# Nanobody variants against a Pseudomonas DNA methylase

Target, a Pseudomonas DNA methylase or one domain of it: MPPKHRPLPAWHKQRARELRTTATDAEVRLWYCLRSGRLGGLKFRRQHPLPPYILDFYCEAAKLAVELDGSQHGGEDDAARTLDLEREGIMVLRFWNDQALKETEAVLQEIYRVASERIALLTL

Starting nanobody, 115 residues: QVQLQESGGGLVQPGGSLRLSCAASGSISSIRLLGWYRQPPGKQREWVATIFGSGYIDYADSVKGRFAISRDNAKNTVYLQMNDLKPEDTAVYYCNAGNLDFESWGQGTQVTVSS

Modelled complex:
Amino acid sequence: MPPKHRPLPAWHKQRARELRTTATDAEVRLWYCLRSGRLGGLKFRRQHPLPPYILDFYCEAAKLAVELDGSQHGGEDDAARTLDLEREGIMVLRFWNDQALKETEAVLQEIYRVASERIALLTL
Amino acid sequence: QVQLQESGGGLVQPGGSLRLSCAASGSISSIRLLGWYRQPPGKQREWVATIFGSGYIDYADSVKGRFAISRDNAKNTVYLQMNDLKPEDTAVYYCNAGNLDFESWGQGTQVTVSS
């Protein structure tokens, strides 16, 4: 990790650590629900390469990427990333880390709904 | 590699309590979550409770307020305190642990709640 111009105050260091820990927990929580076809038989891969990007979770049959964002808002880079993936025929669903961690069932229901709809359209 | 060993199951009357234990050994520093699942007779395995590396805890709606998961890091053990047990809590209870790259299961311990 490159050093910052000046050290963060202790409160900011603790909050940065908390945000990273929440992101790790959210990723593990969601992956445990998606791995091995656990969500309705859908096949997801973790950290799927699609240069210049790496997709958090990707279902090829649905051409669907599922991505987790921190509690702070993502930047304009998310919009450009989404447009690039759409040009490749890939839909992007994004959820906040605390949604995936605290509202897991609702997140899974939305993932399943979207993936199922896309598979039906893509297989015709 | 993480090995998990459950204990504490048994037969109990409705309204009773049990405490399940799950001792972890092996590469335990890599564990990011620990939890409990259960498989009722003739049904699929279902999630019960999870404790994450951060200390965040979550429960299935069916056990909220009755079950409490906790961890003793000095003993590398996770516990499930089960209070106000009901016949529908009858199941084989499994300990689960892992991270993004692996998942380990215990052998299971039978909990039977019978009037």
């Amino acid at each position: 990790m490159p050093p910052k111009h000046r050290p963060l105050p202790a409160w900011h260091k603790q909050r940065a650590r908390e945000l990273r820990t929440t992101a790790t927990d959210a990723e593990v929580r969601l992956w445990y629900c998606l791995r091995s076809g656990r969500l309705g038989g859908l096949k997801f891969r973790r950290q799927h390469p699609l240069p210049p990007y790496i997709l958090d979770f990707y279902c090829e049959a649905a051409k669907l990427a599922v991505e987790l964002d921190g509690s702070q808002h993502g930047g304009e880079d998310d919009a450009a990333r989404t447009l690039d993936l759409e040009r490749e025929g890939i839909m992007v669903l994004r959820f906040w880390n605390d949604q995936a961690l605290k509202e897991t069932e609702a997140v899974l229901q939305e993932i399943y709904r979207v993936a199922s709809e896309r598979i039906a359209l893509l297989t015709l | 590699q993480v090995q998990l060993q459950e204990s504490g199951g048994g037969l109990v009357q409705p309204g009773g309590s049990l405490r399940l234990s799950c001792a972890a050994s092996g590469s335990i520093s890599s564990i990011r979550l620990l939890g409990w699942y259960r498989q009722p007779p003739g049904k699929q395995r279902e999630w019960v409770a999870t404790i994450f590396g951060s200390g965040y805890i979550d429960y299935a709606d069916s056990v909220k307020g009755r079950f409490a998961i906790s961890r003793d890091n000095a003993k590398n053990t996770v516990y499930l305190q089960m209070n106000d047990l009901k016949p529908e809590d009858t199941a084989v209870y499994y300990c689960n642990a892992g991270n993004l790259d692996f998942e380990s299961w215990g052998q299971g311990t039978q909990v039977t709640v019978s009037s």

The site was mostly helical, comprising target Thr21, Thr24, Asp25, Glu27, Val28, Arg29, Trp31, Tyr32, Leu101 and Lys102, with Arg35 and Arg38 in loops and Arg46 on a strand. It offered hydrophobic surface among many charges, and the nanobody met it with all three CDRs and framework Trp47. Numbering is sequential along each chain, with no antibody scheme, and every replacement was in the binder.

All structures and binding outcomes here were computed, and none was measured. Each variant was built on the running best and compared with it.

## p.Tyr56Trp

Binder Tyr56 in CDR2 rested against target Leu101 and Lys102. Tryptophan there gave a large predicted loss. No reliable pose emerged, so it is only an inference that the larger ring did not fit.

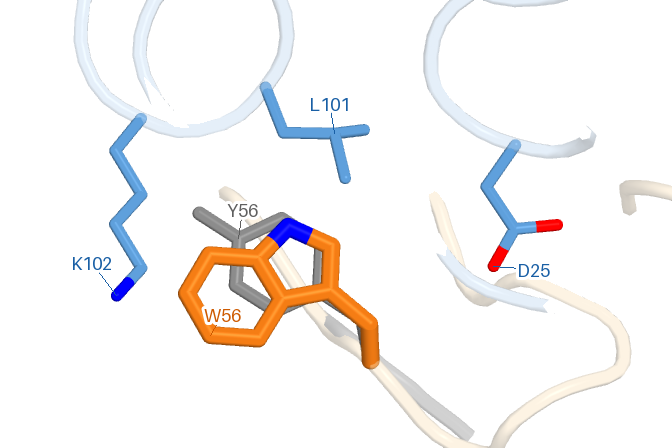
The p.Tyr56Trp replacement near target Asp25, Leu101 and Lys102, with the old side chain gray, the new one orange and target residues blue. In every panel, a dashed line is a polar contact in that particular model; only those that persist from model to model count as bonds in the text.

## p.Leu100Tyr

In CDR3, binder Leu100 contacted target Glu27, Val28, Trp31 and Arg46, with a backbone hydrogen bond to Trp31. Predicted binding was reduced with tyrosine. The pose was uncertain, though the ring's polar hydroxyl may have been hard to accommodate.

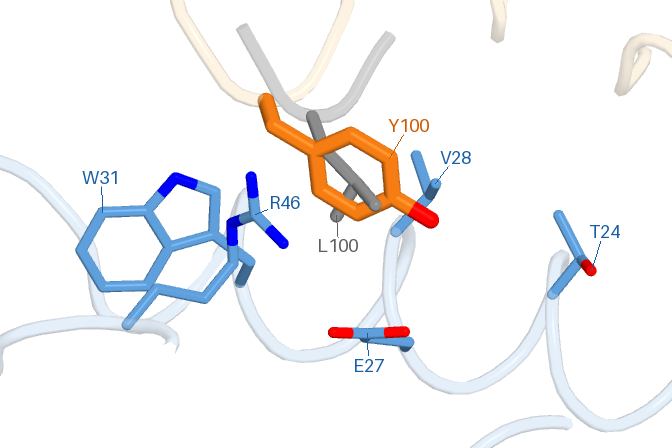
The p.Leu100Tyr replacement with target Thr24, Glu27, Val28, Trp31 and Arg46.

## p.Phe52Trp + p.Leu100Tyr

The same tyrosine was paired with tryptophan at binder Phe52, a CDR2 residue lying against target Asp25, Arg29 and Leu101. Predicted affinity decreased sharply, and the complex could not be modelled with confidence. The loss exceeded that of tyrosine alone, suggesting that extra bulk at 52 added a cost.

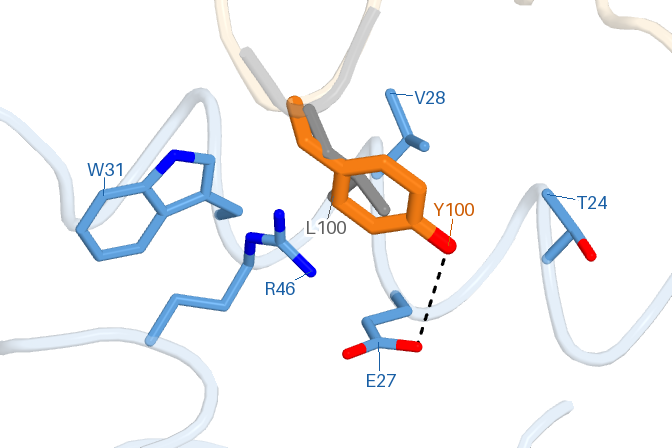
The p.Leu100Tyr replacement in this pair, beside target Thr24, Glu27, Val28, Trp31 and Arg46.

## p.Ser54Ala + p.Phe102Glu

Binder Ser54 in CDR2 touched target Thr21 and hydrogen-bonded to Asp25, while binder Phe102 in CDR3 made a backbone hydrogen bond to target Tyr32. The pair was predicted to be strongly deleterious, with no dependable pose. Either the missing hydroxyl or the exchange of a ring for a charge could have been responsible.

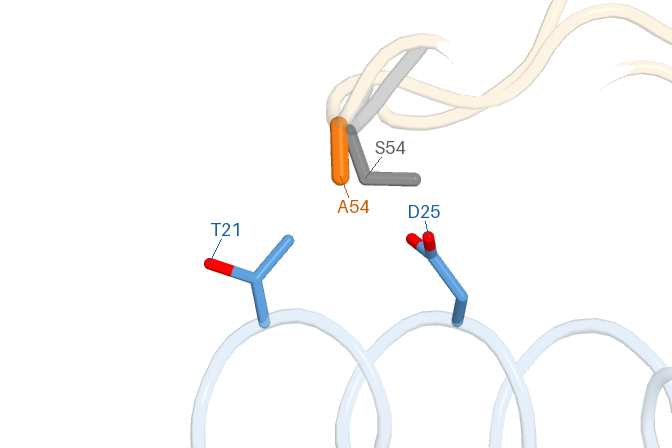
The p.Ser54Ala replacement, laid onto the earlier design's pose, with target Thr21 and Asp25.

## p.Leu33Phe + p.Phe102Thr

Binder Leu33 in CDR1 sat against target Val28 and Tyr32, the latter also the backbone partner of binder Phe102. This variant was predicted to bind much worse. Its placement was unresolved; crowding at 33 was plausible but could not be separated from the change at 102.

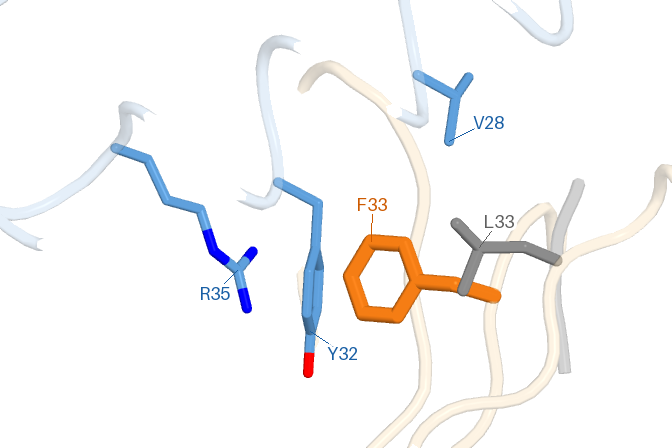
The p.Leu33Phe replacement near target Val28, Tyr32 and Arg35.

## p.Leu100Phe + p.Phe102Trp

Both CDR3 side chains were enlarged: Leu100, lying among target Glu27, Val28, Trp31 and Arg46, and Phe102, backbone-bonded to target Tyr32. Predicted binding improved, and the pair became the running best.

Binder Phe100 kept leucine's contacts and also reached target Thr24, whereas Trp102 only grazed target Tyr32 and Arg35. Binder Arg32 and Phe52 gained contact with target Val28, and Asn99 formed a backbone hydrogen bond to target Arg35. Binder Asp101 lost its salt bridge to target Arg46. A broad ring without tyrosine's hydroxyl may have suited position 100, although this variant could not apportion the credit.

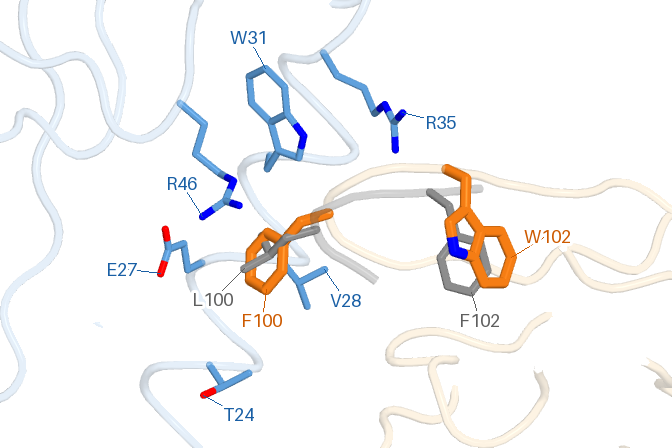
The p.Leu100Phe + p.Phe102Trp replacements with target Thr24, Glu27, Val28, Trp31, Arg35 and Arg46.

## p.Leu33Ile + p.Tyr56Ile

Isoleucine replaced both Leu33, which met target Val28 and Tyr32, and Tyr56, which met target Leu101 and Lys102. The result was a predicted loss. Binder Ile33 retained only target Tyr32, and Ile56 merely brushed target Asp25, so reduced hydrophobic packing at either position was a likely cause.

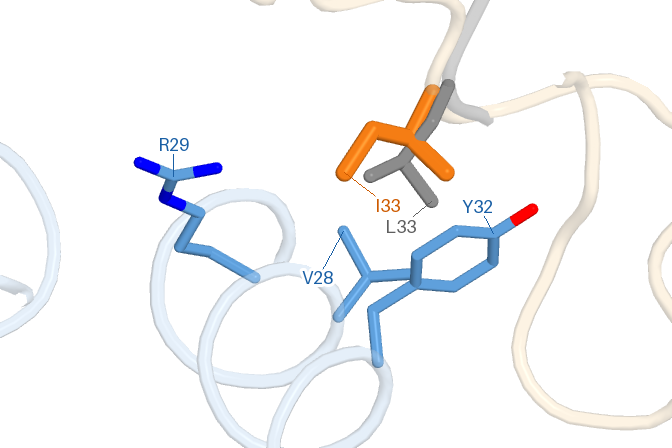
The p.Leu33Ile replacement with target Val28, Arg29 and Tyr32.

## p.Leu34Thr + p.Gly53Arg

Binder Leu34 in CDR1 had no steady target contact, and Gly53 in CDR2 only skimmed target Asp25. Predicted affinity increased, and both replacements were carried forward. Neither new side chain engaged the target consistently, while binder Arg32 lost target Val28 and Ser54 lost target Thr21. The contacts did not explain the gain.

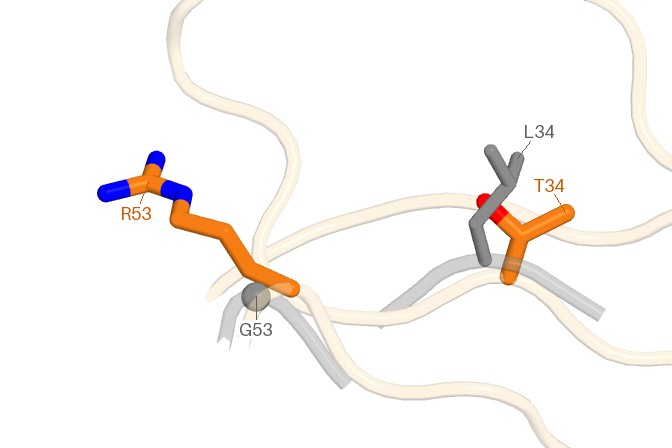
The p.Leu34Thr + p.Gly53Arg replacements, with no target residue close enough to be drawn.

## p.Gly98Gln

Binder Gly98 in CDR3 hydrogen-bonded through its backbone to target Tyr32. Glutamine was predicted to be highly deleterious. It lay against Tyr32 without that bond. Binder Glu103 gained a hydrogen bond to the same tyrosine, but Asn96 lost one, Leu33 lost its packing there, and Trp47 parted from target Arg29. Glycine probably allowed a close approach that a side chain obstructed.

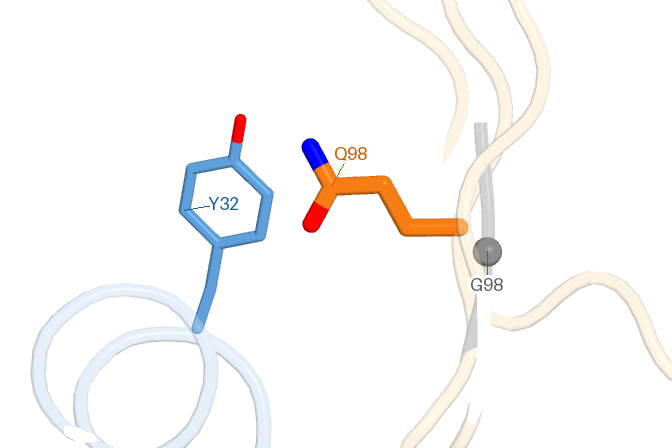
The p.Gly98Gln replacement beside target Tyr32.

## p.Phe100Leu

Binder Phe100, then contacting target Thr24, Glu27, Val28 and Arg46 and backbone-bonded to Trp31, reverted to leucine. A large predicted loss followed. Leucine missed target Thr24, binder Phe52 lost target Val28, and Asn96 lost its bond to target Tyr32. The returning salt bridge from binder Asp101 to target Arg46 did not compensate. With Trp102 still present, this isolated the value of Phe100, probably its wider reach.

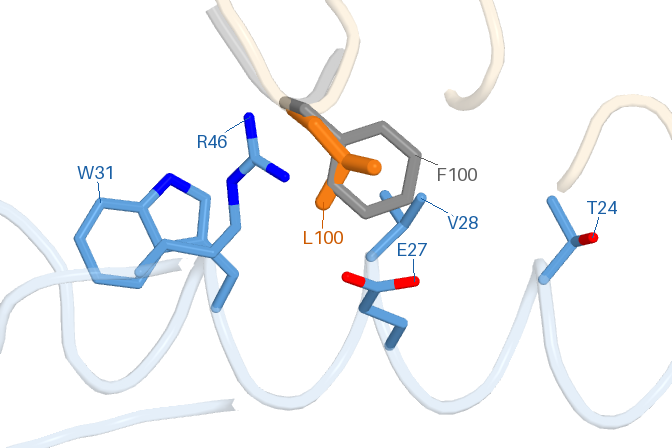
The p.Phe100Leu replacement with target Thr24, Glu27, Val28, Trp31 and Arg46.

## p.Leu33Ile + p.Phe100Pro

Leu33, against target Val28 and Tyr32, became isoleucine, and Phe100, spanning target Thr24, Glu27, Val28 and Arg46, became proline. Predicted binding was greatly reduced. Ile33 kept both partners, but Pro100 lost target Thr24 and Glu27, and binder Asn96 again lost target Tyr32. Proline's smaller surface was a plausible cause, though isoleucine may have contributed.

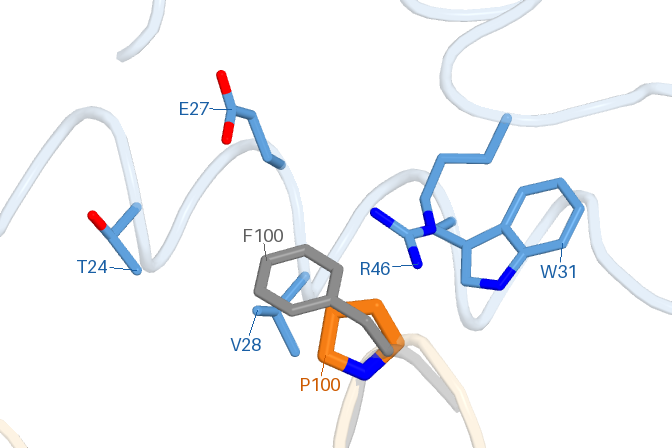
The p.Phe100Pro replacement with target Thr24, Glu27, Val28, Trp31 and Arg46.

## p.Phe52Asp + p.Ser54Val

Binder Phe52 covered target Asp25, Val28, Arg29 and Leu101, and Ser54 hydrogen-bonded to Asp25. The variant was predicted to bind far worse and yielded no trustworthy pose. It removed a ring and a hydroxyl while putting a negative charge near target Asp25, any of which could have mattered.

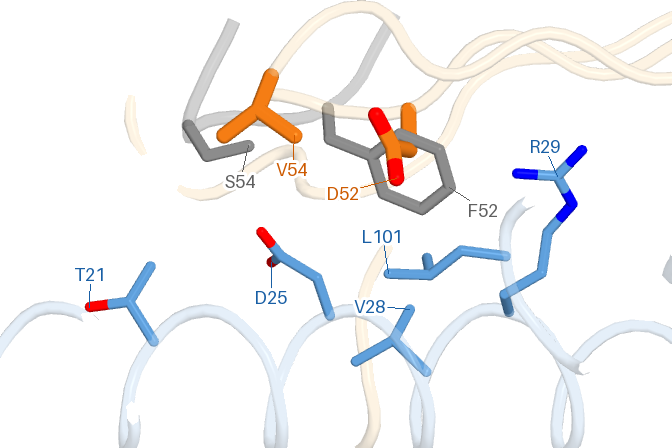
The p.Phe52Asp + p.Ser54Val replacements with target Thr21, Asp25, Val28, Arg29 and Leu101.

## p.Leu33Met

Methionine replaced binder Leu33 at its contact with target Val28 and Tyr32. Predicted affinity decreased steeply. Met33 retained both partners, and contacts were added elsewhere, including a salt bridge from binder Glu103 to target Arg35. These gave no explanation, although leucine's branched, less flexible shape may have fitted better.

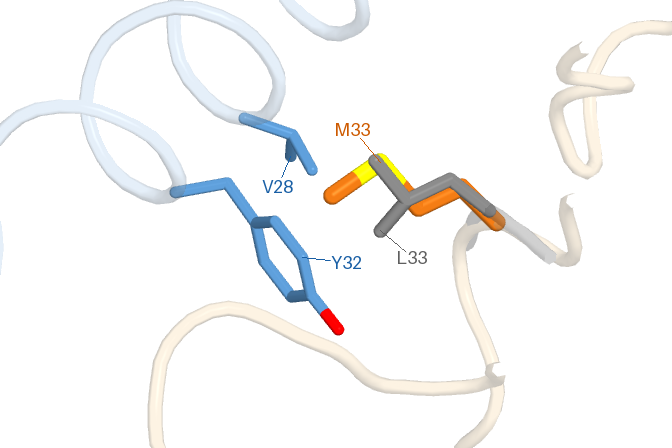
The p.Leu33Met replacement with target Val28 and Tyr32.

## p.Asn99Ser

Binder Asn99 in CDR3 made a backbone hydrogen bond to target Arg35. Serine was predicted to be deleterious. That bond survived, binder Trp102 added another to Arg35, and Phe100 gained packing with target Trp31, leaving the loss unexplained by the contacts.

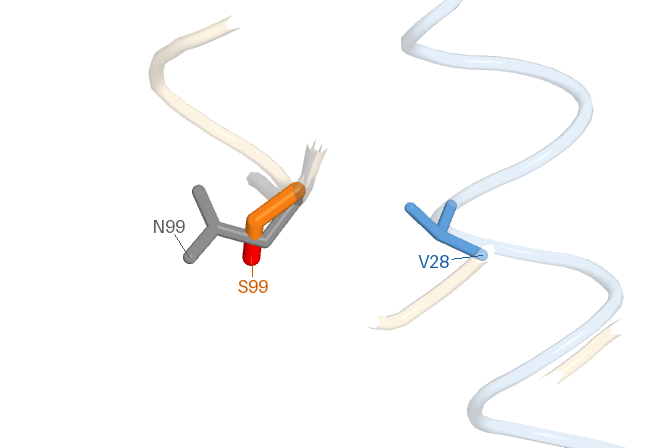
The p.Asn99Ser replacement near target Val28.

## p.Arg32Gly + p.Ile57Thr

Binder Arg32 in CDR1 leaned on target Thr24, while Ile57 in CDR2 had no steady target partner. Predicted binding was reduced. Neither new residue held a target contact, although binder Tyr56 regained target Lys102. Lost packing or a looser loop at 32 might have been responsible, but Thr57 could not be excluded.

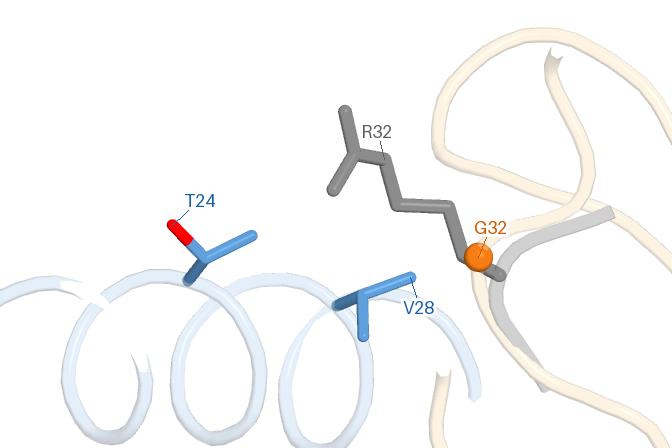
The p.Arg32Gly replacement with target Thr24 and Val28.

## p.Asp58Asn

Binder Asp58 in CDR2 formed a salt bridge with target Arg29. Its neutral counterpart, asparagine, produced a large predicted loss. No credible pose was obtained, but the similar size of the two side chains pointed to the charge as the important feature.

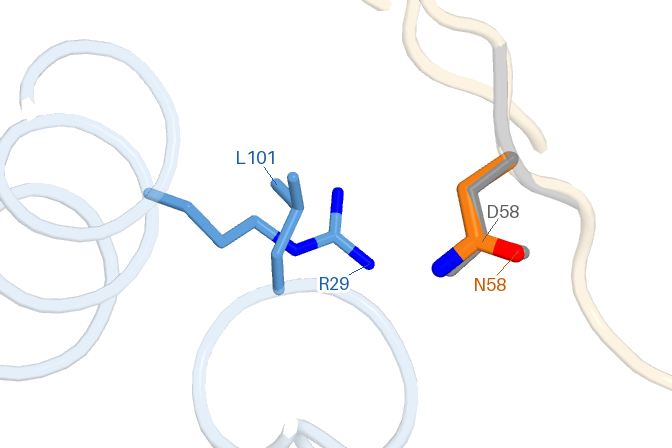
The p.Asp58Asn replacement, laid onto the earlier design's pose, with target Arg29 and Leu101.

## p.Ala97Leu

Binder Ala97 in CDR3 made only slight contact with target Tyr32. With leucine, the nanobody was predicted to bind much worse. Leu97 came no further into contact, and despite gains elsewhere, binder Asn99 lost its backbone bond to target Arg35 and Phe100 lost target Thr24. The added bulk may have shifted the loop.

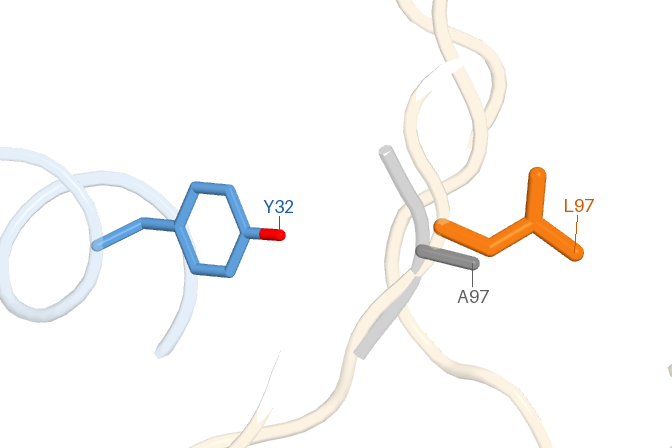
The p.Ala97Leu replacement beside target Tyr32.

## p.Arg32Leu

Binder Arg32 rested on target Thr24 and no longer made its starting salt bridge to target Asp25. Leucine gave a predicted gain and became the running best. It settled against target Val28, suggesting that a compact hydrophobic side chain suited this spot better than an unpaired charge.

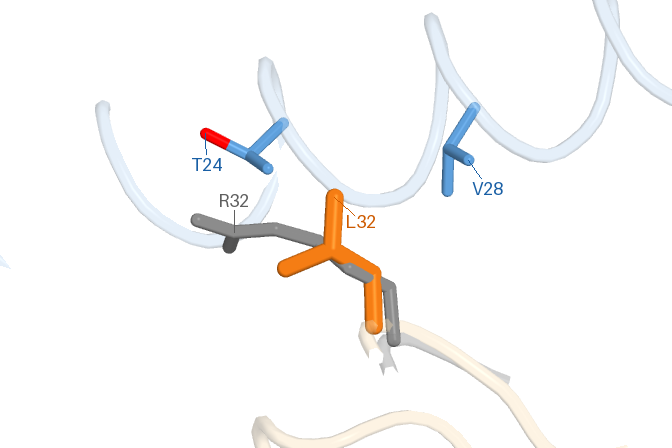
The p.Arg32Leu replacement with target Thr24 and Val28.

## Final design

The overall best carried p.Arg32Leu + p.Leu34Thr + p.Gly53Arg + p.Leu100Phe + p.Phe102Trp. It was predicted to bind far better than the start, with a confidently modelled interface.

Final sequence: QVQLQESGGGLVQPGGSLRLSCAASGSISSILLTGWYRQPPGKQREWVATIFRSGYIDYADSVKGRFAISRDNAKNTVYLQMNDLKPEDTAVYYCNAGNFDWESWGQGTQVTVSS

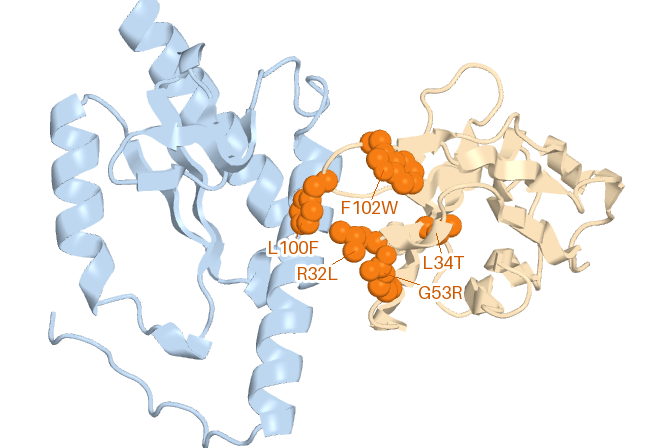
The whole final complex, with the target pale blue, the binder pale orange and side chains that differ from the start as orange spheres.

## What the predictions favored for this target

The predictions favored hydrophobic cover around target Val28, supplied by binder Leu32, Leu33, Phe52 and Phe100. Single replacements supported leucine over arginine at 32, leucine over methionine at 33, and phenylalanine over leucine at 100. Binder Tyr56 extended the cover to target Leu101, and Trp47 lay against target Arg29.

Among polar contacts, a negative charge at binder 58 facing target Arg29 had the clearest support. The final model also linked binder Ser54 to target Asp25, Glu103 to target Arg38, and Asn96 to target Tyr32, though these were never tested alone. The CDR3 backbone bonded to target Tyr32, Arg35 and Trp31, and the predictions preferred small residues at 97 and 98, with asparagine at 99. Binder Thr34, Arg53 and Trp102 were retained without individual evidence.

The predictions argued against tryptophan at 56 and probably 52, tyrosine at 100, added bulk at 97 or 98, and neutralizing Asp58. Extra salt bridges were a poor guide, since several appeared in variants predicted to bind worse.